# Reading a Nanobody Interface, One Mutation at a Time

The target is an OmpR/PhoB-type domain-containing protein from Bacteria; the sequence shown may be one domain of it: MNGLVIDKGRHRVTLHGLELQLTMTEFGILTLLAEKQGWVFSRQQIIDAVRGYDFLVTPRAVDVQIFGLRKKLGDFGTMIETVRGMGYRFKSQEEGNDSL

The starting binder is a nanobody, numbered straight along its chain: QVQLQESGGGLVQPGGSLRLSCAASGRISSTASMSWFRQAPGKEREFVAVAYPGGGKPFYADSVQGRFTVSRDDAKNTVYLQMNSLKPEDTAVYYCAIERSINGITIILYWGQGTQVTVSA

This is the structural model for those sequences.
């Protein structure tokens, strides 16, 4: 069991060794946020980043996608933060890794 | 952008040894880990070993601990897997990967194309 593992090439995600069943849109959002931890992405930036997957995502739908993604991520769901009036980001681990 | 090419696979008798190499073409972040996975027919791709940047202690799957040694040459962007005391259950396609781990999250950024290792009695 290795926490959250995102396999970009195979489009697979495992949580504590168990494969999560993410949609292509959910996978795209997760990958976008997790690769640039600490960055705030607007709803439109999220839509632009997942353009070309199986689903067309409107700005209004992004919140629904984030809610579903958070639920599927279990204990890692809190790593996706809402930034009021701006969008979403993957939490930066300033408390856990700044000694590195 | 980064392409990985494994080499050194082949057919070997039980108890034998092989050394796999994986060279990366392109620039790899100095914080990236290089790892090995394997996939036997009909099975899931499984972790084998990881070489951390900066010379940290490698980590191995239990099934290969003590028999396999992973190492890397950062000047050549190359990771190696020395496989000793090979067993038939080590038969698989071996893949190298570039990973990054942040906040307990591992992102596998690139996969190699794989090299076949066959250990037959």
């Amino acid at each position: 069991m290795n926490g959250l593992v995102i396999d970009k090439g195979r489009h697979r995600v495992t949580l504590h060794g168990l494969e999560l069943q993410l949609t292509m849109t959910e996978f795209g959002i997760l990958t976008l946020l997790a690769e640039k931890q600490g960055w705030v992405f607007s709803r439109q930036q999220i839509i632009d980043a997942v353009r070309g997957y199986d689903f067309l995502v409107t700005p209004r739908a992004v919140d629904v996608q984030i809610f579903g993604l958070r639920k599927k991520l279990g204990d890692f769901g809190t790593m996706i933060e809402t930034v009021r009036g701006m969008g979403y980001r993957f939490k930066s681990q300033e408390e856990g890794n700044d000694s590195l | 952008q980064v392409q990985l090419q494994e080499s050194g696979g082949g057919l070997v008798q039980p108890g034998g040894s092989l050394r796999l190499s994986c060279a990366a073409s392109g620039r790899i972040s100095s914080t990236a880990s290089m790892s090995w996975f394997r996939q036997a027919p009909g099975k899931e791709r499984e972790f084998v070993a990881v070489a951390y940047p900066g010379g940290g202690k490698p980590f191995y799957a239990d099934s290969v601990q003590g028999r396999f040694t992973v190492s890397r040459d950062d000047a050549k962007n190359t990771v190696y897997l020395q496989m000793n005391s090979l067993k038939p259950e080590d038969t698989a396609v071996y893949y190298c990967a570039i990973e990054r781990s942040i906040n307990g999250i591992t992102i596998i950024l690139y996969w190699g194309q794989g090299t076949q290792v066959t250990v037959s009695a």

No laboratory binding data enter this document; every structure and every effect on binding is a computed prediction.

## The middle of CDR3 and the target's first strand

What is the expected binding outcome of Thr106Phe in the binder's CDR3, with the starting design as the parent, meaning the best design so far?

Probably diminished binding, so the parent stays. Thr106 pairs backbone to backbone with the target's Leu4 and Ile6, and its small side chain rests on the target's Val5. The model gives no trustworthy placement for Phe106, so its contacts can't be read. Phenylalanine is much larger than threonine, and that bulk may not fit here.

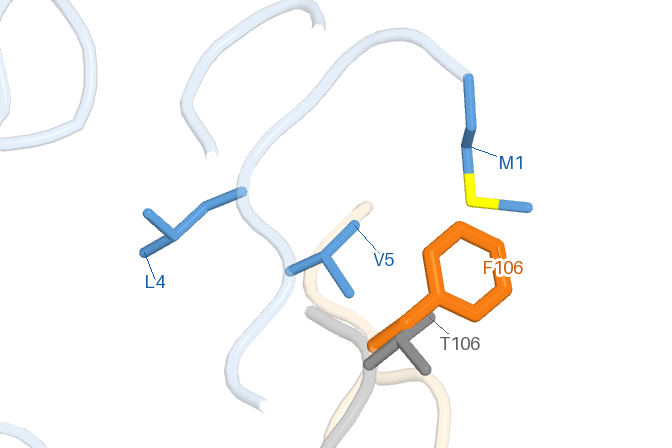
Thr106Phe beside the target's Met1, Leu4 and Val5, with the old side chain in gray, the new one in orange and the target in blue. Dashes in these pictures mark polar contacts in a single prediction; the description keeps to bonds found in a majority of the models.

Suppose Arg100Asn and Thr106Val, both in CDR3, were present together. Would this binder become a poorer binder of the target?

Yes, a poorer one is predicted, and the parent is kept. In the parent, Arg100 only grazes the target's Glu35, while Thr106 has the strand pairing and Val5 contact already described. The variant's pose is too uncertain to show what replaces them. Asparagine gives up a positive charge near an acidic residue, and valine gives up a polar group; either loss may matter, and this step can't separate them.

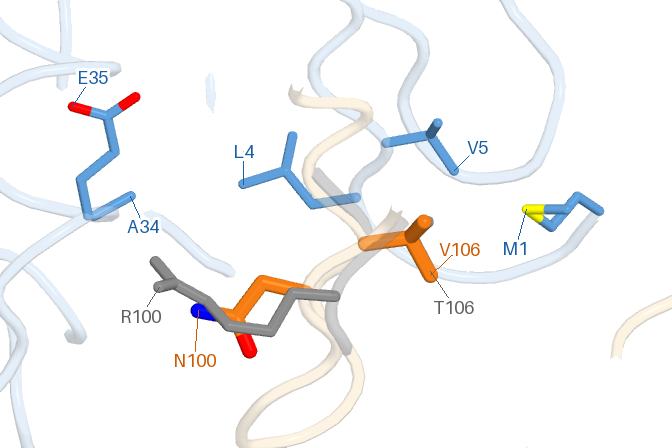
Thr106Val and Arg100Asn, with the target's Met1, Leu4, Val5, Ala34 and Glu35.

## The tip of CDR3 around the target's Gln37

Might the variant with Ser101Ile and Ile102Arg be expected to bind the target more poorly?

No; it should bind better, and it becomes the new parent. Yet the contacts hardly move. Residue 101 has no steady contact with the target as serine or as isoleucine, and residue 102 packs against the target's Gln37 as isoleucine and as arginine alike. The contacts therefore don't explain the predicted gain, and the two mutations can't be credited separately.

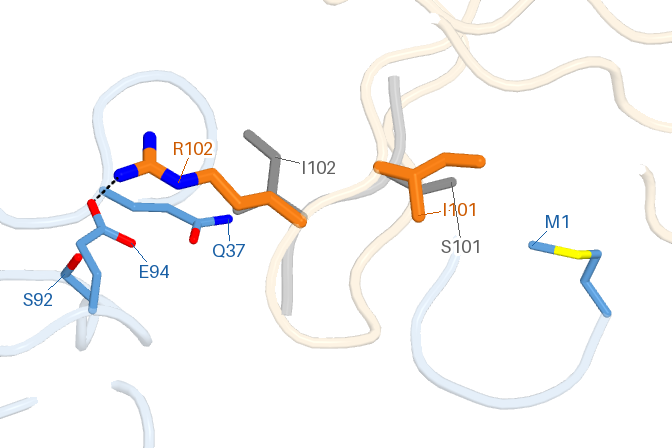
Ile102Arg and Ser101Ile near the target's Met1, Gln37, Ser92 and Glu94.

Would Asn103Tyr plus Gly104Ile leave the binder binding the target any differently from the parent?

Yes, more weakly, by prediction; the parent is unchanged. Asn103 hydrogen-bonds to the target's Gln37 and packs on its Met79 and Gln93, whereas Tyr103 merely brushes Gln93 and Ser99. Ile104 keeps glycine's backbone pairing with the target's Leu4 and adds packing on Phe76. Elsewhere, the binder's Ile105 loses Leu4 and its Ile108 loses Val5. The added bulk of the pair may push the loop out of its best fit.

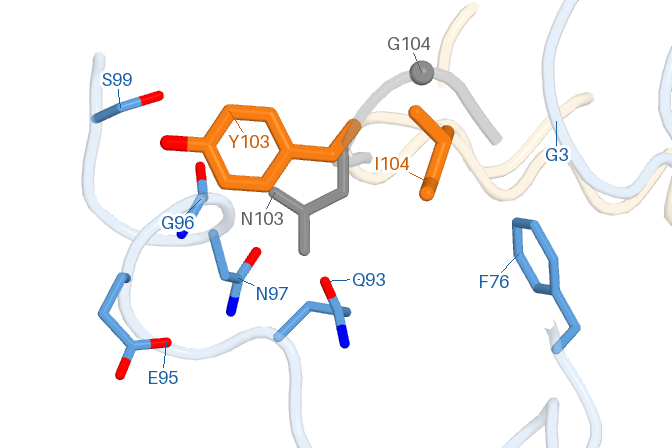
Asn103Tyr and Gly104Ile, the old binder laid onto the new pose, with the target's Gly3, Phe76, Gln93, Glu95, Gly96, Asn97 and Ser99.

What is the expected binding outcome of Asn103Asp together with Gly104Asp?

Probably diminished binding, so the design isn't carried forward. The mutations replace the same two residues: Asn103, with its Gln37 hydrogen bond and its packing on Met79 and Gln93, and Gly104, paired with Leu4. No reliable pose shows where the aspartates go. One plausible reason is that they bring two negative charges, and position 104 lies beside the hydrophobic Leu4 of the target.

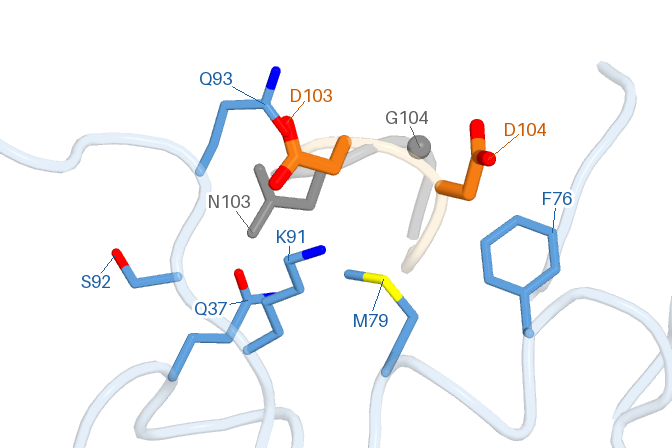
Asn103Asp and Gly104Asp, the variant laid onto the earlier design's pose, with the target's Gln37, Phe76, Met79, Lys91, Ser92 and Gln93.

Suppose Arg102Gly and Ile108Leu were present. Would this binder become a poorer binder of the target?

Yes, a much poorer one is predicted, and the parent remains. Arg102 packs on the target's Gln37. Ile108, further along CDR3, packs on Val5 and Asp7 and pairs by backbone with Ile6 and Lys8. The variant's contacts can't be read with confidence. Glycine has no side chain to cover Gln37, which may contribute, but the share owed to leucine is unknown.

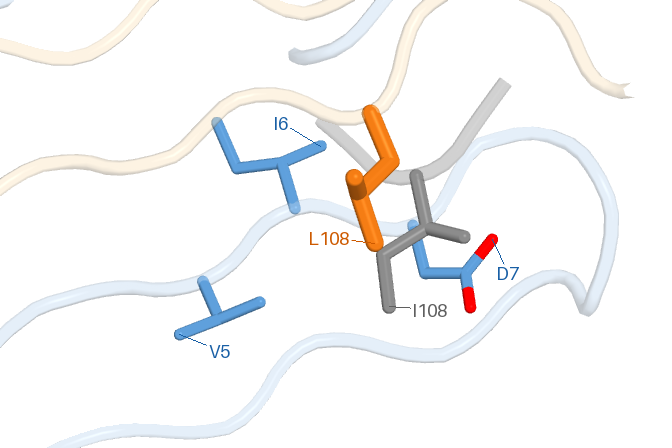
Ile108Leu beside the target's Val5, Ile6 and Asp7.

## CDR2

Might the Tyr52Met variant be expected to bind the target more poorly?

No; binding should be similar, and the parent stays in place. Tyr52 sits in CDR2 and, in this parent, has no steady contact with the target. Met52 has none either. Trading an aromatic side chain for a flexible one probably matters little where neither touches the target.

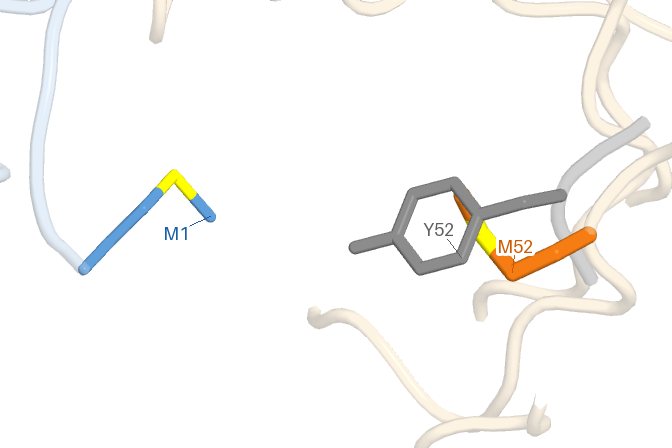
Tyr52Met with the target's Met1.

## The hydrophobic heart of CDR3 and its neighbors

Would Ile105Val leave the binder binding the target any differently from the parent?

Yes, more strongly, by prediction, and the valine design becomes the parent. Ile105 packs on the target's Leu4, Phe76 and Phe90, and Val105 keeps all three. The gain comes even though the binder's Asn103 loses its hydrogen bond to Gln37. Valine is slightly smaller and still hydrophobic, so it may simply fit this greasy spot better.

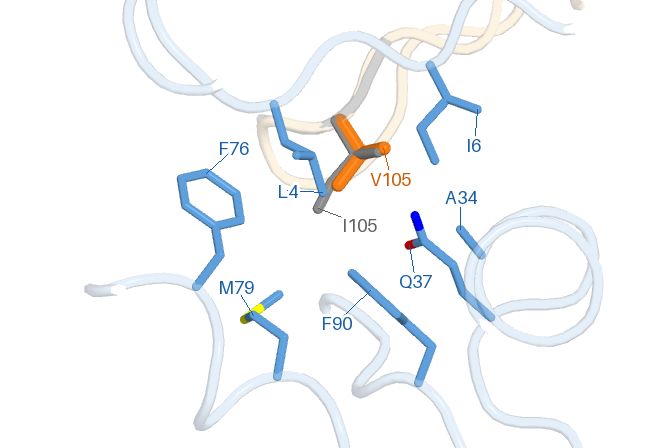
Ile105Val among the target's Leu4, Ile6, Ala34, Gln37, Phe76, Met79 and Phe90.

What is the expected binding outcome of Asn103Phe with Gly104Val?

Probably greatly diminished binding; the parent holds. Asn103 now packs on the target's Met79 and Gln93 and hydrogen-bonds to the backbone of Lys91. Phe103 keeps the packing but loses that bond. Val104 retains the pairing with Leu4 and gains contact with Phe76, while the neighboring Val105 loses Phe76. Phenylalanine's lack of a polar group may be part of the cost, though the pair can't be untangled.

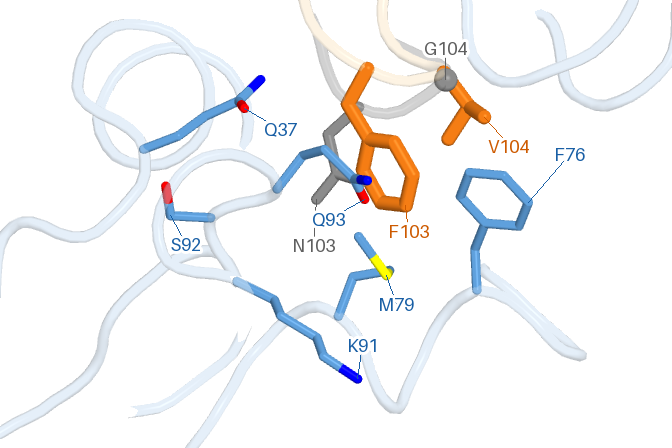
Asn103Phe and Gly104Val with the target's Gln37, Phe76, Met79, Lys91, Ser92 and Gln93.

Suppose Arg100Asn and Ile107Met were present. Would this binder become a poorer binder of the target?

No, it is predicted to be about as good as before, and the parent is retained. Arg100 hydrogen-bonds to the backbone of the target's Glu35, and Asn100 makes no steady contact. Met107 keeps every contact of Ile107: Ile6, Lys8, Ala34 and Glu35. Methionine is also hydrophobic and of similar size, which may be why the exchange is tolerated.

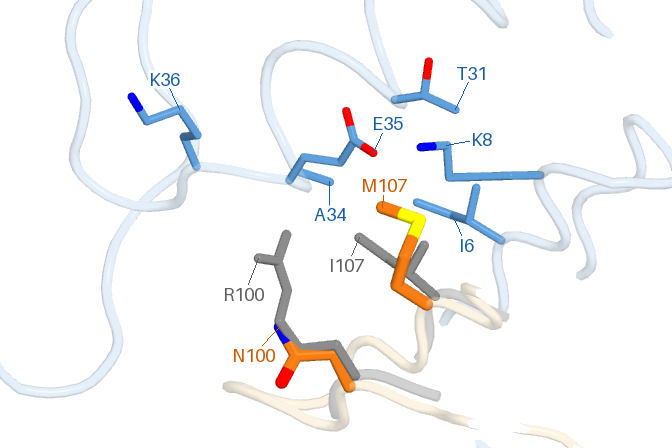
Ile107Met and Arg100Asn near the target's Ile6, Lys8, Thr31, Ala34, Glu35 and Lys36.

Might the Asn103Ser variant be expected to bind the target more poorly?

Yes, poorer binding is expected, and the parent stands. Here residue 103 changes alone. Asparagine packs on the target's Met79 and Gln93 and hydrogen-bonds to the Lys91 backbone. Serine bonds to the Gln93 backbone instead and still packs on Gln93, but Met79 is lost. Serine is polar too, so its smaller size is the likelier problem.

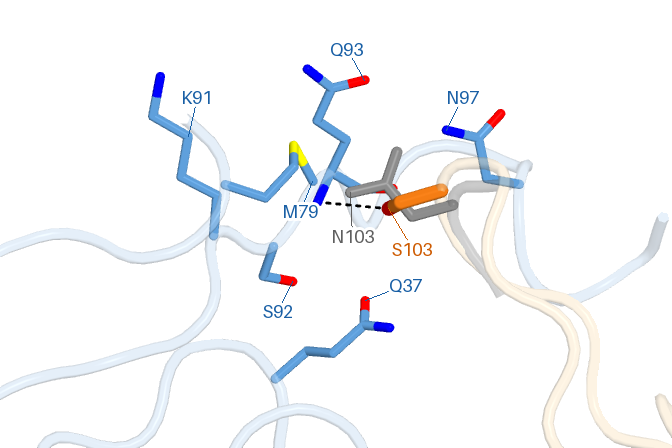
Asn103Ser with the target's Gln37, Met79, Lys91, Ser92, Gln93 and Asn97.

Would Gly104Ile and Thr106Ser leave the binder binding the target any differently from the parent?

Yes, more weakly, by prediction, so neither is carried forward. Ile104 keeps the pairing with Leu4 and gains packing on the target's Phe76. Ser106 keeps all of threonine's contacts, with Leu4, Val5 and Ile6. However, the binder's Asn103 no longer packs on Met79. The bulk of isoleucine next door may disturb Asn103, but the step doesn't prove it.

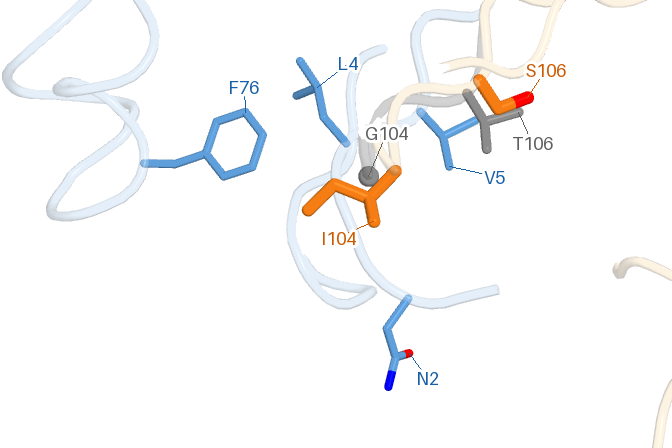
Thr106Ser and Gly104Ile beside the target's Asn2, Leu4, Val5 and Phe76.

What is the expected binding outcome of Arg100Gln combined with Ile108Glu?

Probably greatly diminished binding; the parent is kept. Arg100 bonds to the Glu35 backbone, and Ile108 packs on the target's Val5 and Asp7 while pairing with Ile6 and Lys8. The variant has no dependable pose. Glu108 would put a negative charge where isoleucine meets hydrophobic Val5 and acidic Asp7, a likely mismatch, though the glutamine may also play a part.

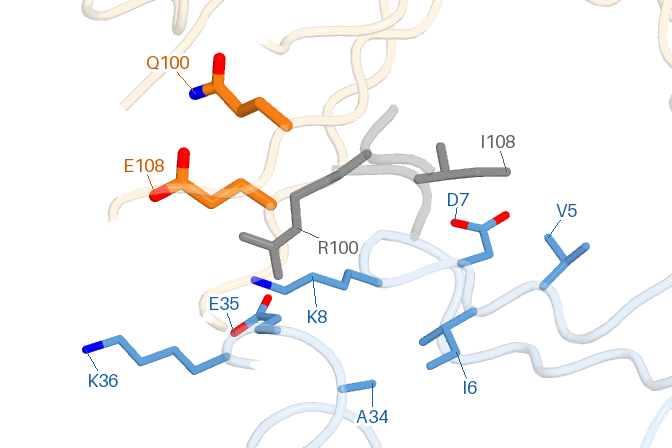
Ile108Glu and Arg100Gln, the variant laid onto the earlier design's pose, with the target's Val5, Ile6, Asp7, Lys8, Ala34, Glu35 and Lys36.

Suppose Val105Leu were present. Would this binder become a poorer binder of the target?

Yes, a far poorer one is predicted, and valine stays. Val105 packs on the target's Leu4, Phe76 and Phe90; how Leu105 would sit is not clear from the model. Leucine is just as greasy, so lost hydrophobicity can't be the reason. Its larger size and different shape are more likely to blame.

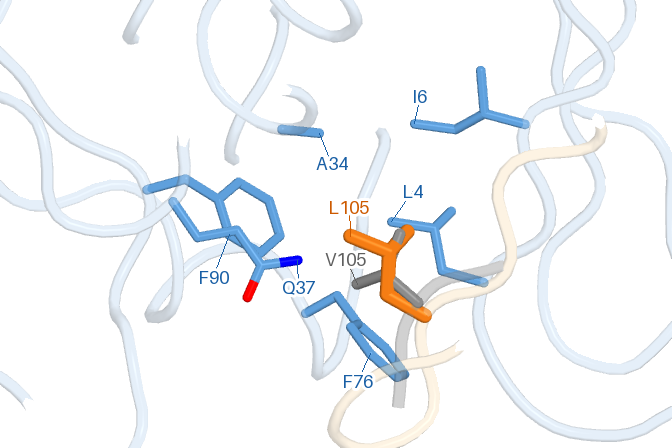
Val105Leu among the target's Leu4, Ile6, Ala34, Gln37, Phe76 and Phe90.

Might the variant with Arg100Tyr and Ile107Pro be expected to bind the target more poorly?

Yes, much poorer binding is expected, and the parent is unchanged. The mutations replace Arg100, bonded to the Glu35 backbone, and Ile107, packed on the target's Ile6, Lys8, Ala34 and Glu35. No new contacts can be trusted. Proline's compact side chain may cover less of this surface than isoleucine's, but the tyrosine came with it.

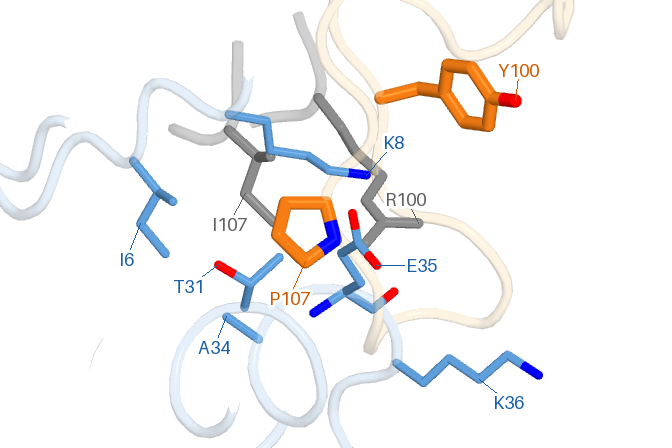
Ile107Pro and Arg100Tyr, the variant laid onto the earlier design's pose, with the target's Ile6, Lys8, Thr31, Ala34, Glu35 and Lys36.

Would Asn103Met and Ile107Phe leave the binder binding the target any differently from the parent?

Yes, far more weakly, by prediction; the parent remains. Asn103 loses a side chain that both packs on Met79 and Gln93 and bonds to the Lys91 backbone, and Ile107 loses one that packs on Ile6, Lys8, Ala34 and Glu35. The pose is again uncertain. Methionine can't supply asparagine's polar group, which may hurt, while the effect of Phe107 can't be separated.

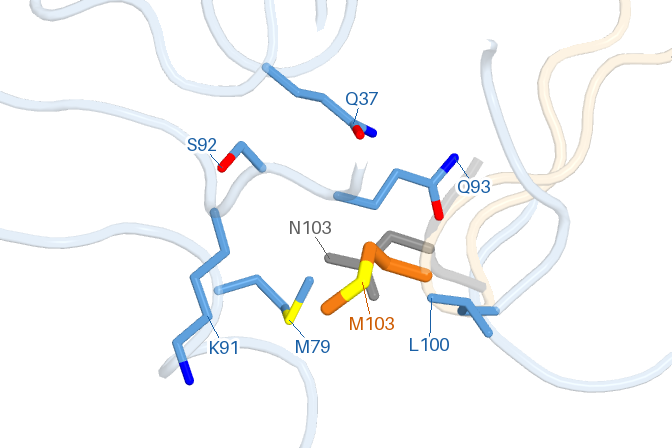
Asn103Met with the target's Gln37, Met79, Lys91, Ser92, Gln93 and Leu100.

What is the expected binding outcome of Arg102Phe?

Probably unchanged binding, so the parent stays as it is. Arg102 packs on the target's Gln37 and bonds to it through its own backbone. Phe102 loses that bond but packs on Gln37, Phe90 and Gln93. Elsewhere, Asn103 gives up its bond to the Lys91 backbone, and Ile107 its packing on Glu35. The new aromatic contacts may roughly offset these losses.

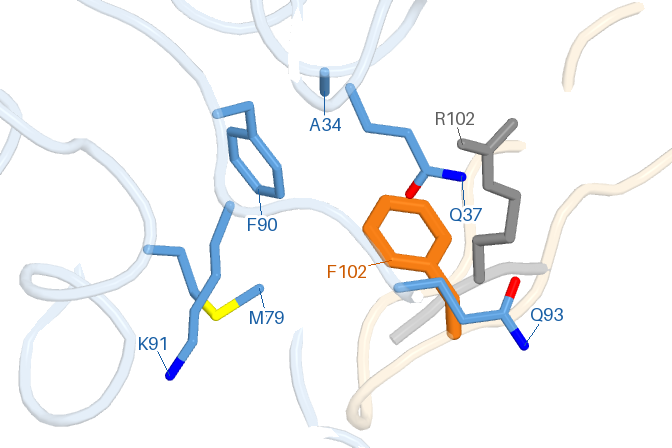
Arg102Phe with the target's Ala34, Gln37, Met79, Phe90, Lys91 and Gln93.

## CDR2 and the start of CDR3

Suppose Gly56Arg, in CDR2, and Glu99Leu, in CDR3, were present. Would this binder become a poorer binder of the target?

No, a far better one is predicted, and it becomes the parent. Gly56 has no steady contact, but Arg56 hydrogen-bonds to the target's Ser99 and to the backbone of Asp98. Residue 99 touches nothing steadily before or after. Around them, the binder's Phe37 now packs on the target's Met1, and its Phe47 and Val50 on Leu100. Arginine's long, polar side chain plausibly suits this tail, but the contribution of Glu99Leu remains unknown.

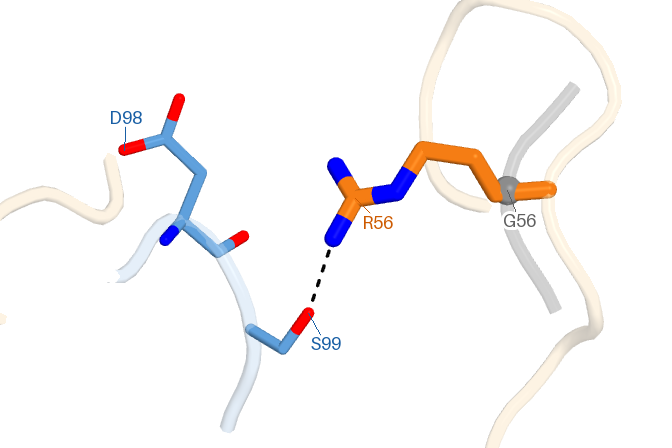
Gly56Arg with the target's Asp98 and Ser99.

## The complete interface

That last parent is the best design overall, predicted to bind far better than the start. It carries Gly56Arg, Glu99Leu, Ser101Ile, Ile102Arg and Ile105Val: QVQLQESGGGLVQPGGSLRLSCAASGRISSTASMSWFRQAPGKEREFVAVAYPGGRKPFYADSVQGRFTVSRDDAKNTVYLQMNSLKPEDTAVYYCAILRIRNGVTIILYWGQGTQVTVSA

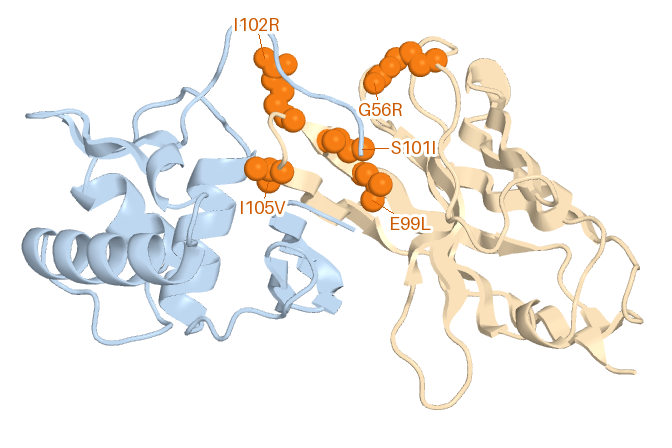
The whole final complex, with the target in pale blue, the binder in pale orange and the side chains that differ from the start as orange spheres.

## What this target wants from a binder

The predictions favor a CDR3 that pairs with the target's first strand and fills the hydrophobic surface around it. Position 105 is the clearest case: it wants a compact, greasy side chain, with valine favored over isoleucine and leucine strongly disfavored. Position 106 suits threonine; phenylalanine alone is predicted to weaken binding, while valine and serine were tried only alongside other mutations.

Asparagine is the best choice seen at 103. Serine alone is predicted to be worse, and every pair that replaces this asparagine also does worse. Gly104 is best left alone, though with less certainty, since its replacements always came with a partner. Position 107 favors a hydrophobic side chain such as isoleucine, and methionine seems tolerated. At 108, isoleucine is the safe choice; a negative charge near the target's Asp7 looks unwise, although that evidence too comes from a pair.

Position 102 accepts arginine or phenylalanine about equally in the one direct comparison. In the final model, Arg102 also forms a salt bridge with the target's Asp98. Arg100 seems less critical, as losing its contact alongside Ile107Met costs little.

The target's tail, from Asn97 to Leu100, rewards a second patch of contact. Arg56 reaches it with polar bonds, while Phe47, Val50, Tyr52 and Ile101 pack against it. Tyr52Met looked neutral only before Tyr52 had these contacts, so that result may no longer hold. In the framework, Glu44 forms a salt bridge with the target's Arg12, and Trp111 contacts Asp7 and Arg10; neither was tested by mutation.

What the predictions advise against is extra bulk at 105 or 106, a shortened side chain at 103, and, more tentatively, negative charge along the strand-pairing stretch of CDR3.